The starting design is a nanobody modelled against glutaredoxin from Vairimorpha, with all three CDR loops and part of its framework resting on a short helix and the residues nearby.

Target sequence: MEDLTLQQALYQNDNFMIVRKGCPFCAEASRMLHYKKIKITEYDKDEYTKLKEEAQEKYKHRTFPLIVLDKQFVGGCSDLKKKSDIE

Starting nanobody: QVQLQESGGGLVQPGGSLRLSCAASGSDFSILVMGWYRQDPGKGRELVALIDTGLSALYAGSVKGRFTISRDNAKNTVYLEMSSLKPEDTAVYYCNALAEARSGRLYTFWGQGTQVTVSS

Numbering is sequential along each chain, not by an antibody scheme. The target helix presents Q7, Q8, L10, Y11 and Q12. Its Y11 lies among the binder's V33, Y37, L47, L50 and L98 and hydrogen-bonds to the binder's G35 and N96. CDR2 hydrogen-bonds to the target's T5, Q7 and Q8, while CDR3 covers the target's L10 and K71 and forms a salt bridge with its K58.

Nothing here has been measured: all structures and effects on binding are computed. Every mutation is in the binder, and each variant is built on and compared with the incumbent, the best design so far.

In CDR2, the backbone of S56 hydrogen-bonds to the target's Q8; in CDR3, L106 lies against the target's L10 and K71. Is the S56D/L106H variant predicted to gain or lose affinity? It loses a great deal of predicted affinity. No reliable pose emerges. Histidine may cover the target's L10 less well than leucine, but the new charge at 56 could also be responsible.

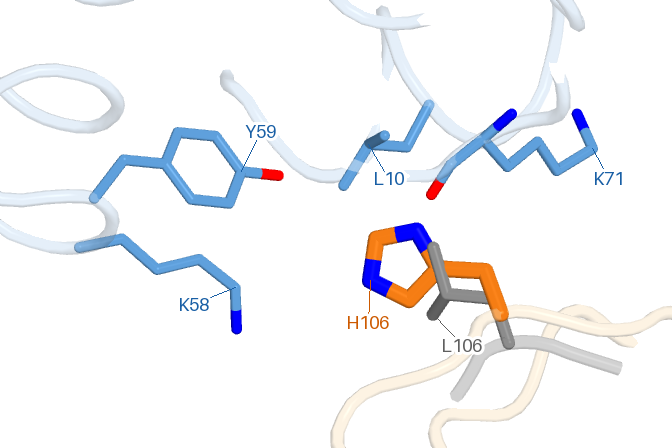
L106H, overlaid on the earlier design's pose, with the old side chain gray, the new one orange and the target's L10, K58, Y59 and K71 blue. Dashes in these pictures mark polar contacts in a single prediction; the text goes by what most predictions agree on, which may be fewer bonds.

T53 in CDR2 rests on the target's Q7 and hydrogen-bonds to it through both backbone and side chain. Does T53F/L106F, which also replaces the leucine beside the target's L10 and K71, weaken the modelled interaction? Yes, severely. The complex becomes uncertain. Phenylalanine has no hydroxyl to offer Q7, and either ring might be too bulky.

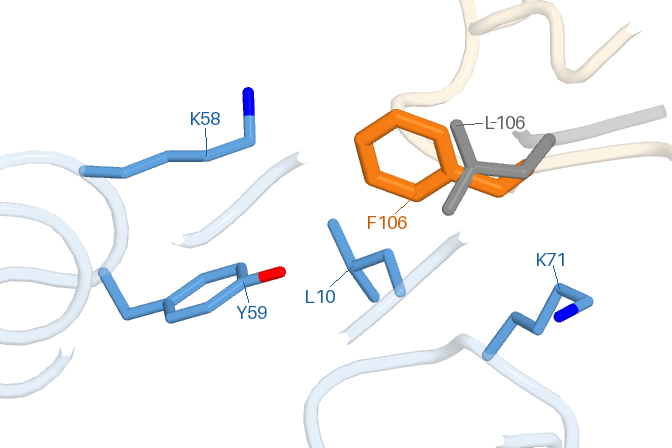
L106F beside the target's L10, K58, Y59 and K71.

L50 in CDR2 contacts the target's Q8 and Y11, while T53 and S56 bond to its Q7 and Q8. Is L50M/T53F/S56Y likely to be harmful to binding? Yes, it is predicted to be very harmful. The model cannot place the binder with confidence. Two aromatic rings may crowd a loop that meets the helix through small polar residues.

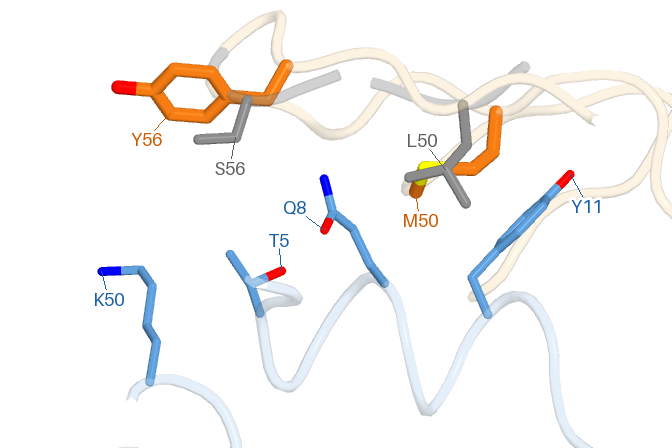
L50M and S56Y near the target's T5, Q8, Y11 and K50.

D52 in CDR2 hydrogen-bonds to the target's T5 and Q8 and lies against its Q7. How does L50W/D52Q/L106W, which also replaces the leucines on the target's Y11 and L10, change predicted binding? It erodes it badly. There is no dependable pose. The tryptophans may not fit, and the longer, neutral glutamine may miss aspartate's partners.

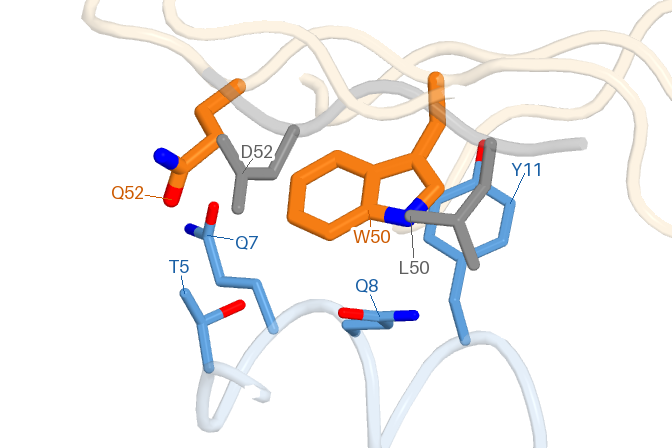
L50W and D52Q with the target's T5, Q7, Q8 and Y11.

In CDR1, M34 only grazes the target's Y11, while the backbone of G35 hydrogen-bonds to it. Does M34V/G35F hurt binding in the model? Yes, greatly. No convincing complex forms. Glycine's lack of a side chain probably leaves room for the tyrosine, room that phenylalanine would fill, though M34V is not tested separately.

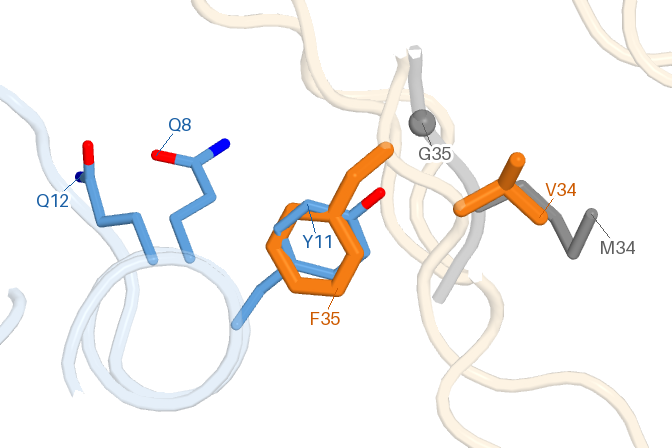
G35F and M34V, overlaid on the earlier design's pose, near the target's Q8, Y11 and Q12.

S56 bonds to the target's Q8, and A57 just brushes it. N96 in CDR3 lies against the target's Y11 and bonds to it through backbone and side chain. Does the S56D/A57R/N96D variant gain or lose predicted affinity? It loses affinity in the model. D56 reaches the target's T5 and forms a salt bridge with its K50, and the binder's K64 pairs with the target's E2. R57 stays marginal, and D96 keeps only its side-chain contacts with Y11. Both D52 and residue 56 lose their bonds to Q8, which the new salt bridges apparently do not make up for.

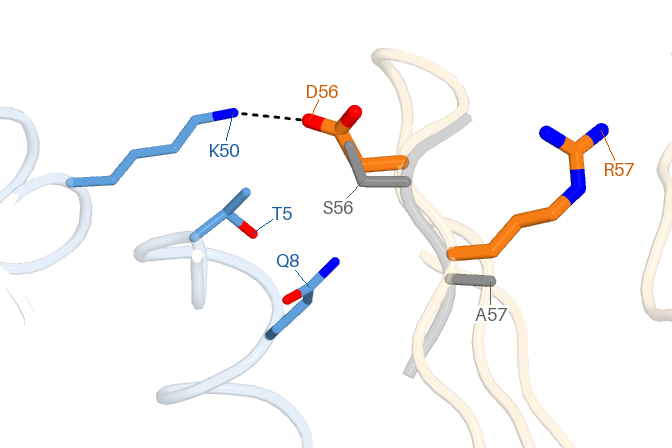
S56D and A57R near the target's T5, Q8 and K50.

Does S56W alone, at the serine whose backbone bonds to the target's Q8, weaken the predicted interaction? Yes, it weakens it. W56 keeps that bond and spreads over the target's T5 and K50. However, the binder's D52 lets go of Q8 and its T108 leaves the target's K71, suggesting that the ring gains surface by disturbing the fit elsewhere.

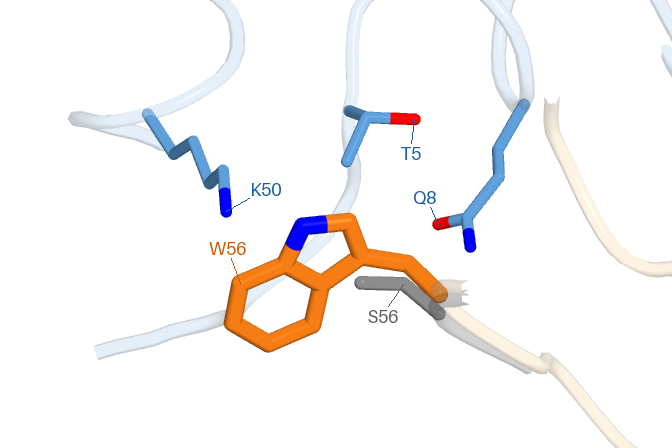
S56W with the target's T5, Q8 and K50.

G35 and N96 bond to the target's Y11, and L98 in CDR3 touches the target's L10, Y11 and K71. Is G35N/N96Q/L98R likely to be harmful? Yes, the predicted harm is large. The binding mode is left unresolved. All three side chains grow around Y11, and arginine brings positive charge near K71, so crowding and repulsion are both plausible.

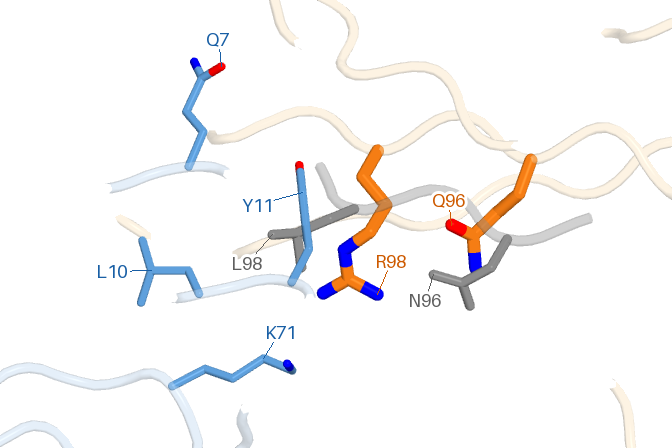
L98R and N96Q near the target's Q7, L10, Y11 and K71.

L106 sits against the target's L10 and K71. How does L106D change computed binding? It erodes it sharply. Despite the nearby lysine, no trustworthy pose appears. A carboxylate may be costly to shield from water next to the nonpolar L10.

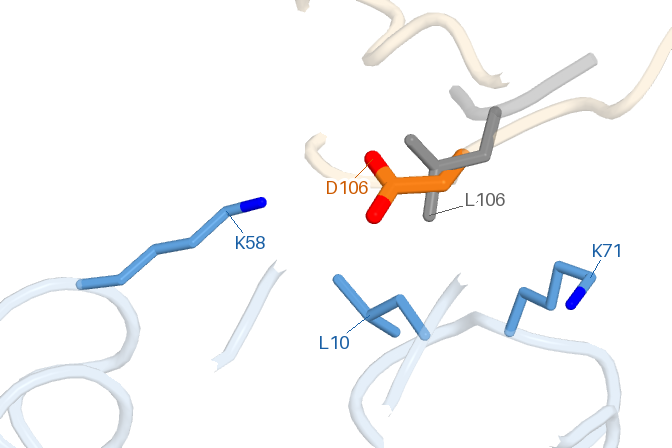
L106D beside the target's L10, K58 and K71.

The binder's L58, in CDR2, makes only glancing contact with the target's L4, Q8 and Q12. Does L58V hurt predicted binding? No, it helps, and this variant becomes the incumbent. V58 settles against Q8. The shorter, branched side chain probably fits more neatly beside the helix.

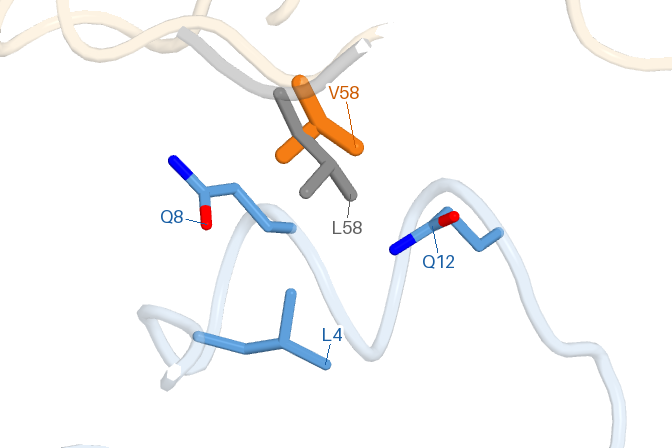
L58V with the target's L4, Q8 and Q12.

T53 holds the target's Q7 through packing and hydrogen bonds. Is the T53L variant expected to gain or lose affinity? It loses much of its predicted affinity. L53 hardly reaches Q7, the hydrogen bonds disappear, and the binder's L47 comes off the target's Y11. This single mutation suggests that the site needs a small polar side chain, consistent with both variants containing T53F.

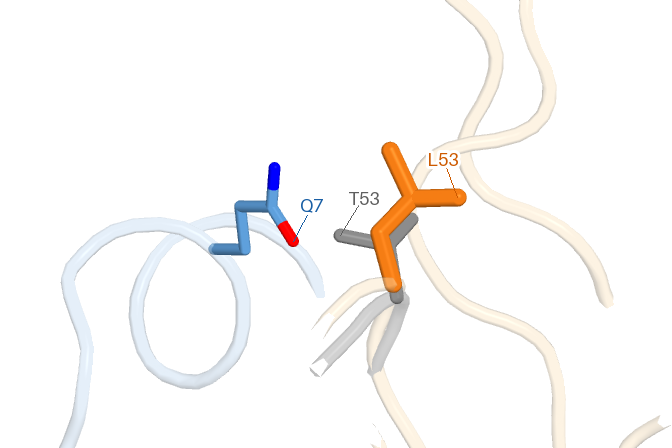
T53L beside the target's Q7.

V58 rests on the target's Q8, and L98 spans its L10, Y11 and K71. Does V58I/L98P weaken the modelled interaction? Yes, drastically. The model finds no firm placement. Proline shortens the side chain and constrains the CDR3 backbone, making it the likelier cause, though the added bulk of isoleucine may contribute.

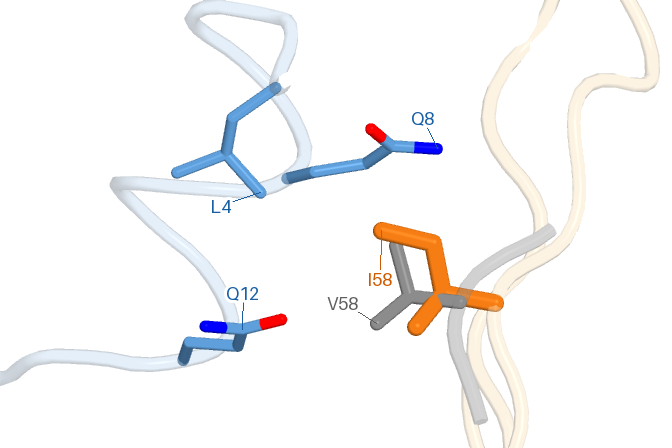
V58I near the target's L4, Q8 and Q12.

G35 bonds to the target's Y11, V58 meets its Q8, and L98 covers its L10, Y11 and K71. Is G35S/V58P/L98V likely to be harmful? Yes, very harmful by prediction. The pose is too uncertain to read. Serine may intrude on Y11, proline may distort the binder's backbone, and valine may fall short of leucine's reach.

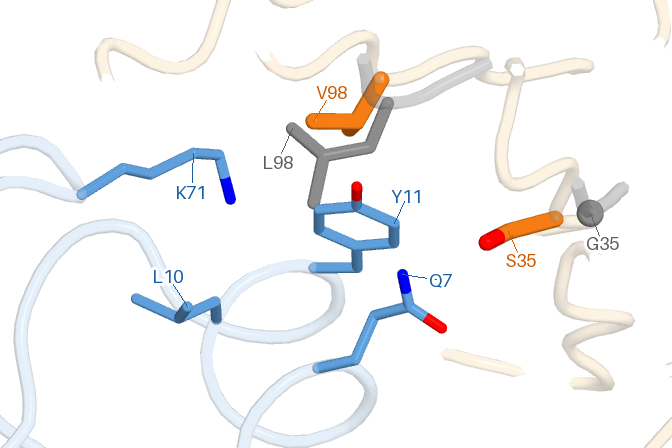
L98V and G35S near the target's Q7, L10, Y11 and K71.

M34 and A57 sit at the fringes of the target's Y11 and Q8, and L106 contacts its L10 and K71. How does M34L/A57Q/L106N change predicted binding? It boosts it, and all three mutations enter the incumbent. N106 gives up L10 but stays against K71, hydrogen-bonds to the K71 backbone, and bonds through its own backbone to the target's Q72. L34 and Q57 remain peripheral, and S56 loses its backbone bond to Q8. Unlike aspartate, asparagine is neutral and can donate a side-chain hydrogen bond, which may explain the gain, although no variant isolates it.

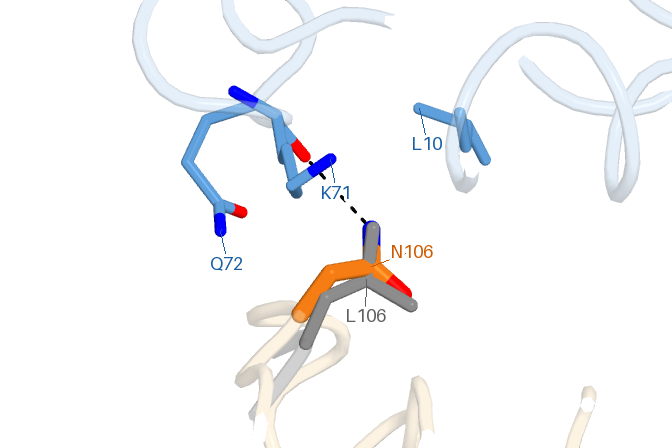
L106N with the target's L10, K71 and Q72.

L50 now touches the target's Q8, Y11 and Q12, and L98 its L10, Y11 and K71. Does L50M/L98I hurt binding in the model? Yes, considerably. M50 loses Q12 and I98 loses L10. Also gone are the binder's S56 side-chain bond to Q8, its K64 salt bridge with the target's E2, and its T108 contact with K71. Even similar hydrophobic residues seem to seat the helix differently.

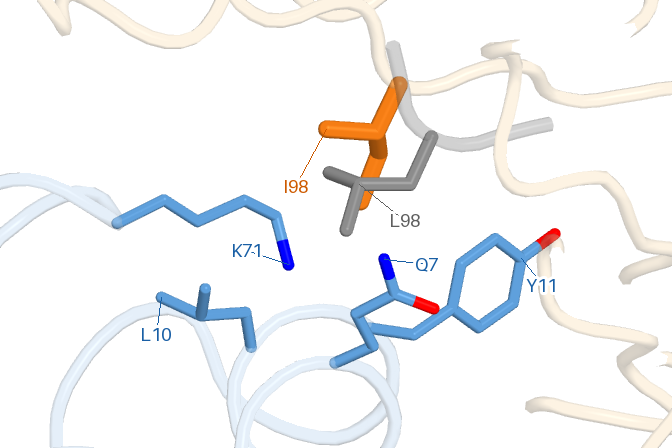
L98I beside the target's Q7, L10, Y11 and K71.

V58 lies on the target's Q8. In CDR3, G104 skims the target's Q72, and N106 bonds to its K71 and Q72. Does the V58T/G104N/N106S variant gain or lose predicted affinity? It loses affinity in the model. T58 trades packing for a hydrogen bond to Q8, and N104 meets the target's Y59 and pairs backbones with its F73. S106 has only a backbone-to-backbone bond with K71. The new bonds may not repay the snug contacts lost at 58 and 106.

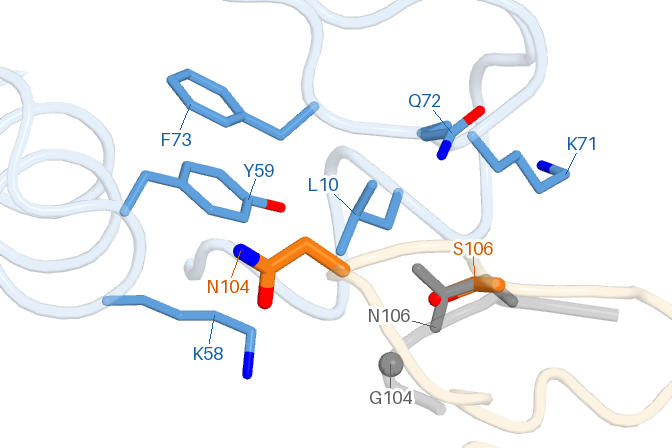
N106S and G104N with the target's L10, K58, Y59, K71, Q72 and F73.

Does L98I alone, at the leucine bridging the target's L10, Y11 and K71, weaken the predicted interaction? Yes, by a wide margin. Yet I98 touches all the same residues. The binder's R105 gains a salt bridge with the target's D70, and N106 pairs backbones with K71, while T108 leaves K71. These contacts do not explain so large a loss; isoleucine's branch next to the backbone may simply fit poorly.

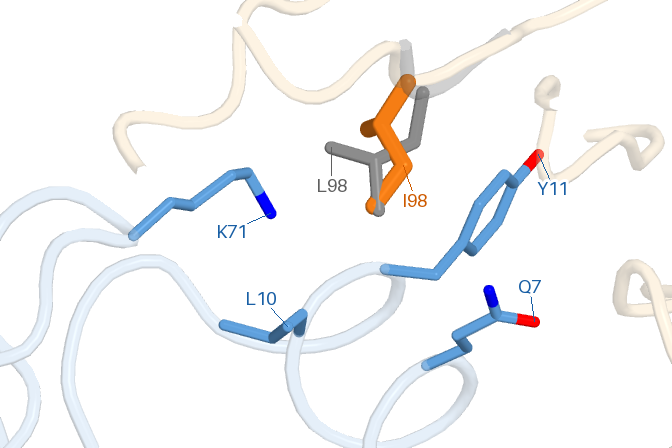
L98I with the target's Q7, L10, Y11 and K71.

N96 lies against the target's Y11 and bonds to it through backbone and side chain, whereas S103 in CDR3 has no lasting contact with the target. Is N96P/S103D likely to be harmful? No, it is predicted to be beneficial and becomes the incumbent. P96 keeps only the backbone bond to Y11, D103 makes no steady contact either, and T108 leaves the target's K71. The contacts do not account for the gain. Proline may stiffen the base of CDR3 in a useful shape, but the two mutations cannot be separated.

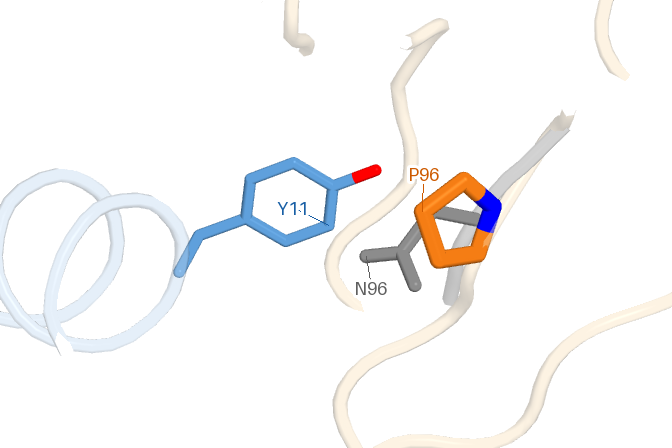
N96P beside the target's Y11.

S56 hydrogen-bonds to the target's Q8, and E100 in CDR3 forms a salt bridge with the target's K58. How does S56L/E100Q change predicted binding? It erodes it heavily. No well-defined complex remains. Leucine lacks serine's hydroxyl and glutamine lacks glutamate's charge, so either loss could matter.

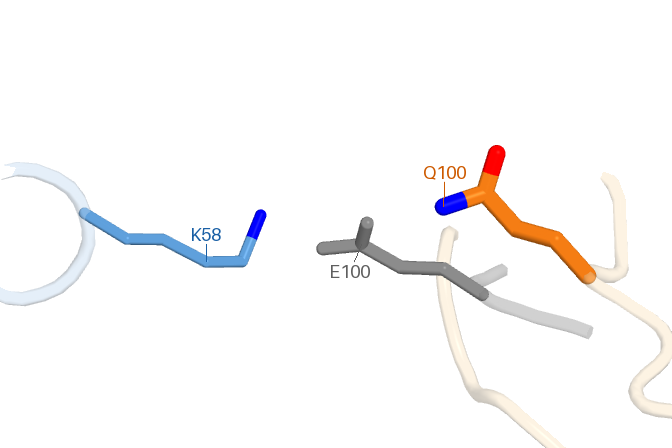
E100Q, overlaid on the earlier design's pose, beside the target's K58.

The best design overall carries M34L/A57Q/L58V/N96P/S103D/L106N. It has a confidently modelled interface and is predicted to bind far better than the starting nanobody.

Final nanobody: QVQLQESGGGLVQPGGSLRLSCAASGSDFSILVLGWYRQDPGKGRELVALIDTGLSQVYAGSVKGRFTISRDNAKNTVYLEMSSLKPEDTAVYYCPALAEARDGRNYTFWGQGTQVTVSS

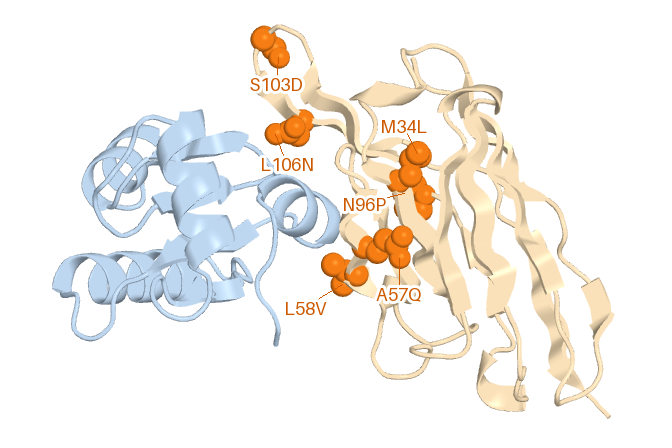
The whole final complex, with the target pale blue, the binder pale orange and side chains that differ from the start as orange spheres.

The predictions favor a binder that encloses the target's Y11 with V33, Y37, L47, L50 and L98 and bonds to it through the backbones of G35 and P96. Leucine is preferred at 98, where even isoleucine does much worse. Glycine at 35 and leucine at 50 also look worth keeping, though they are only ever changed alongside other residues.

Toward the target's T5, Q7 and Q8, the predictions favor short polar side chains, the binder's D52, T53 and S56, with a compact valine at 58. On the other flank, they favor the binder's E100 opposite the target's K58 and a neutral amide at 106 that reaches the target's K71 backbone, although neither preference is isolated. The changes to avoid are a bulky nonpolar residue at 53, a large side chain at 56, a reshaped one at 98 and a negative charge at 106. Extra surface or a new salt bridge brings no predicted benefit here when it comes with a looser hold on the helix.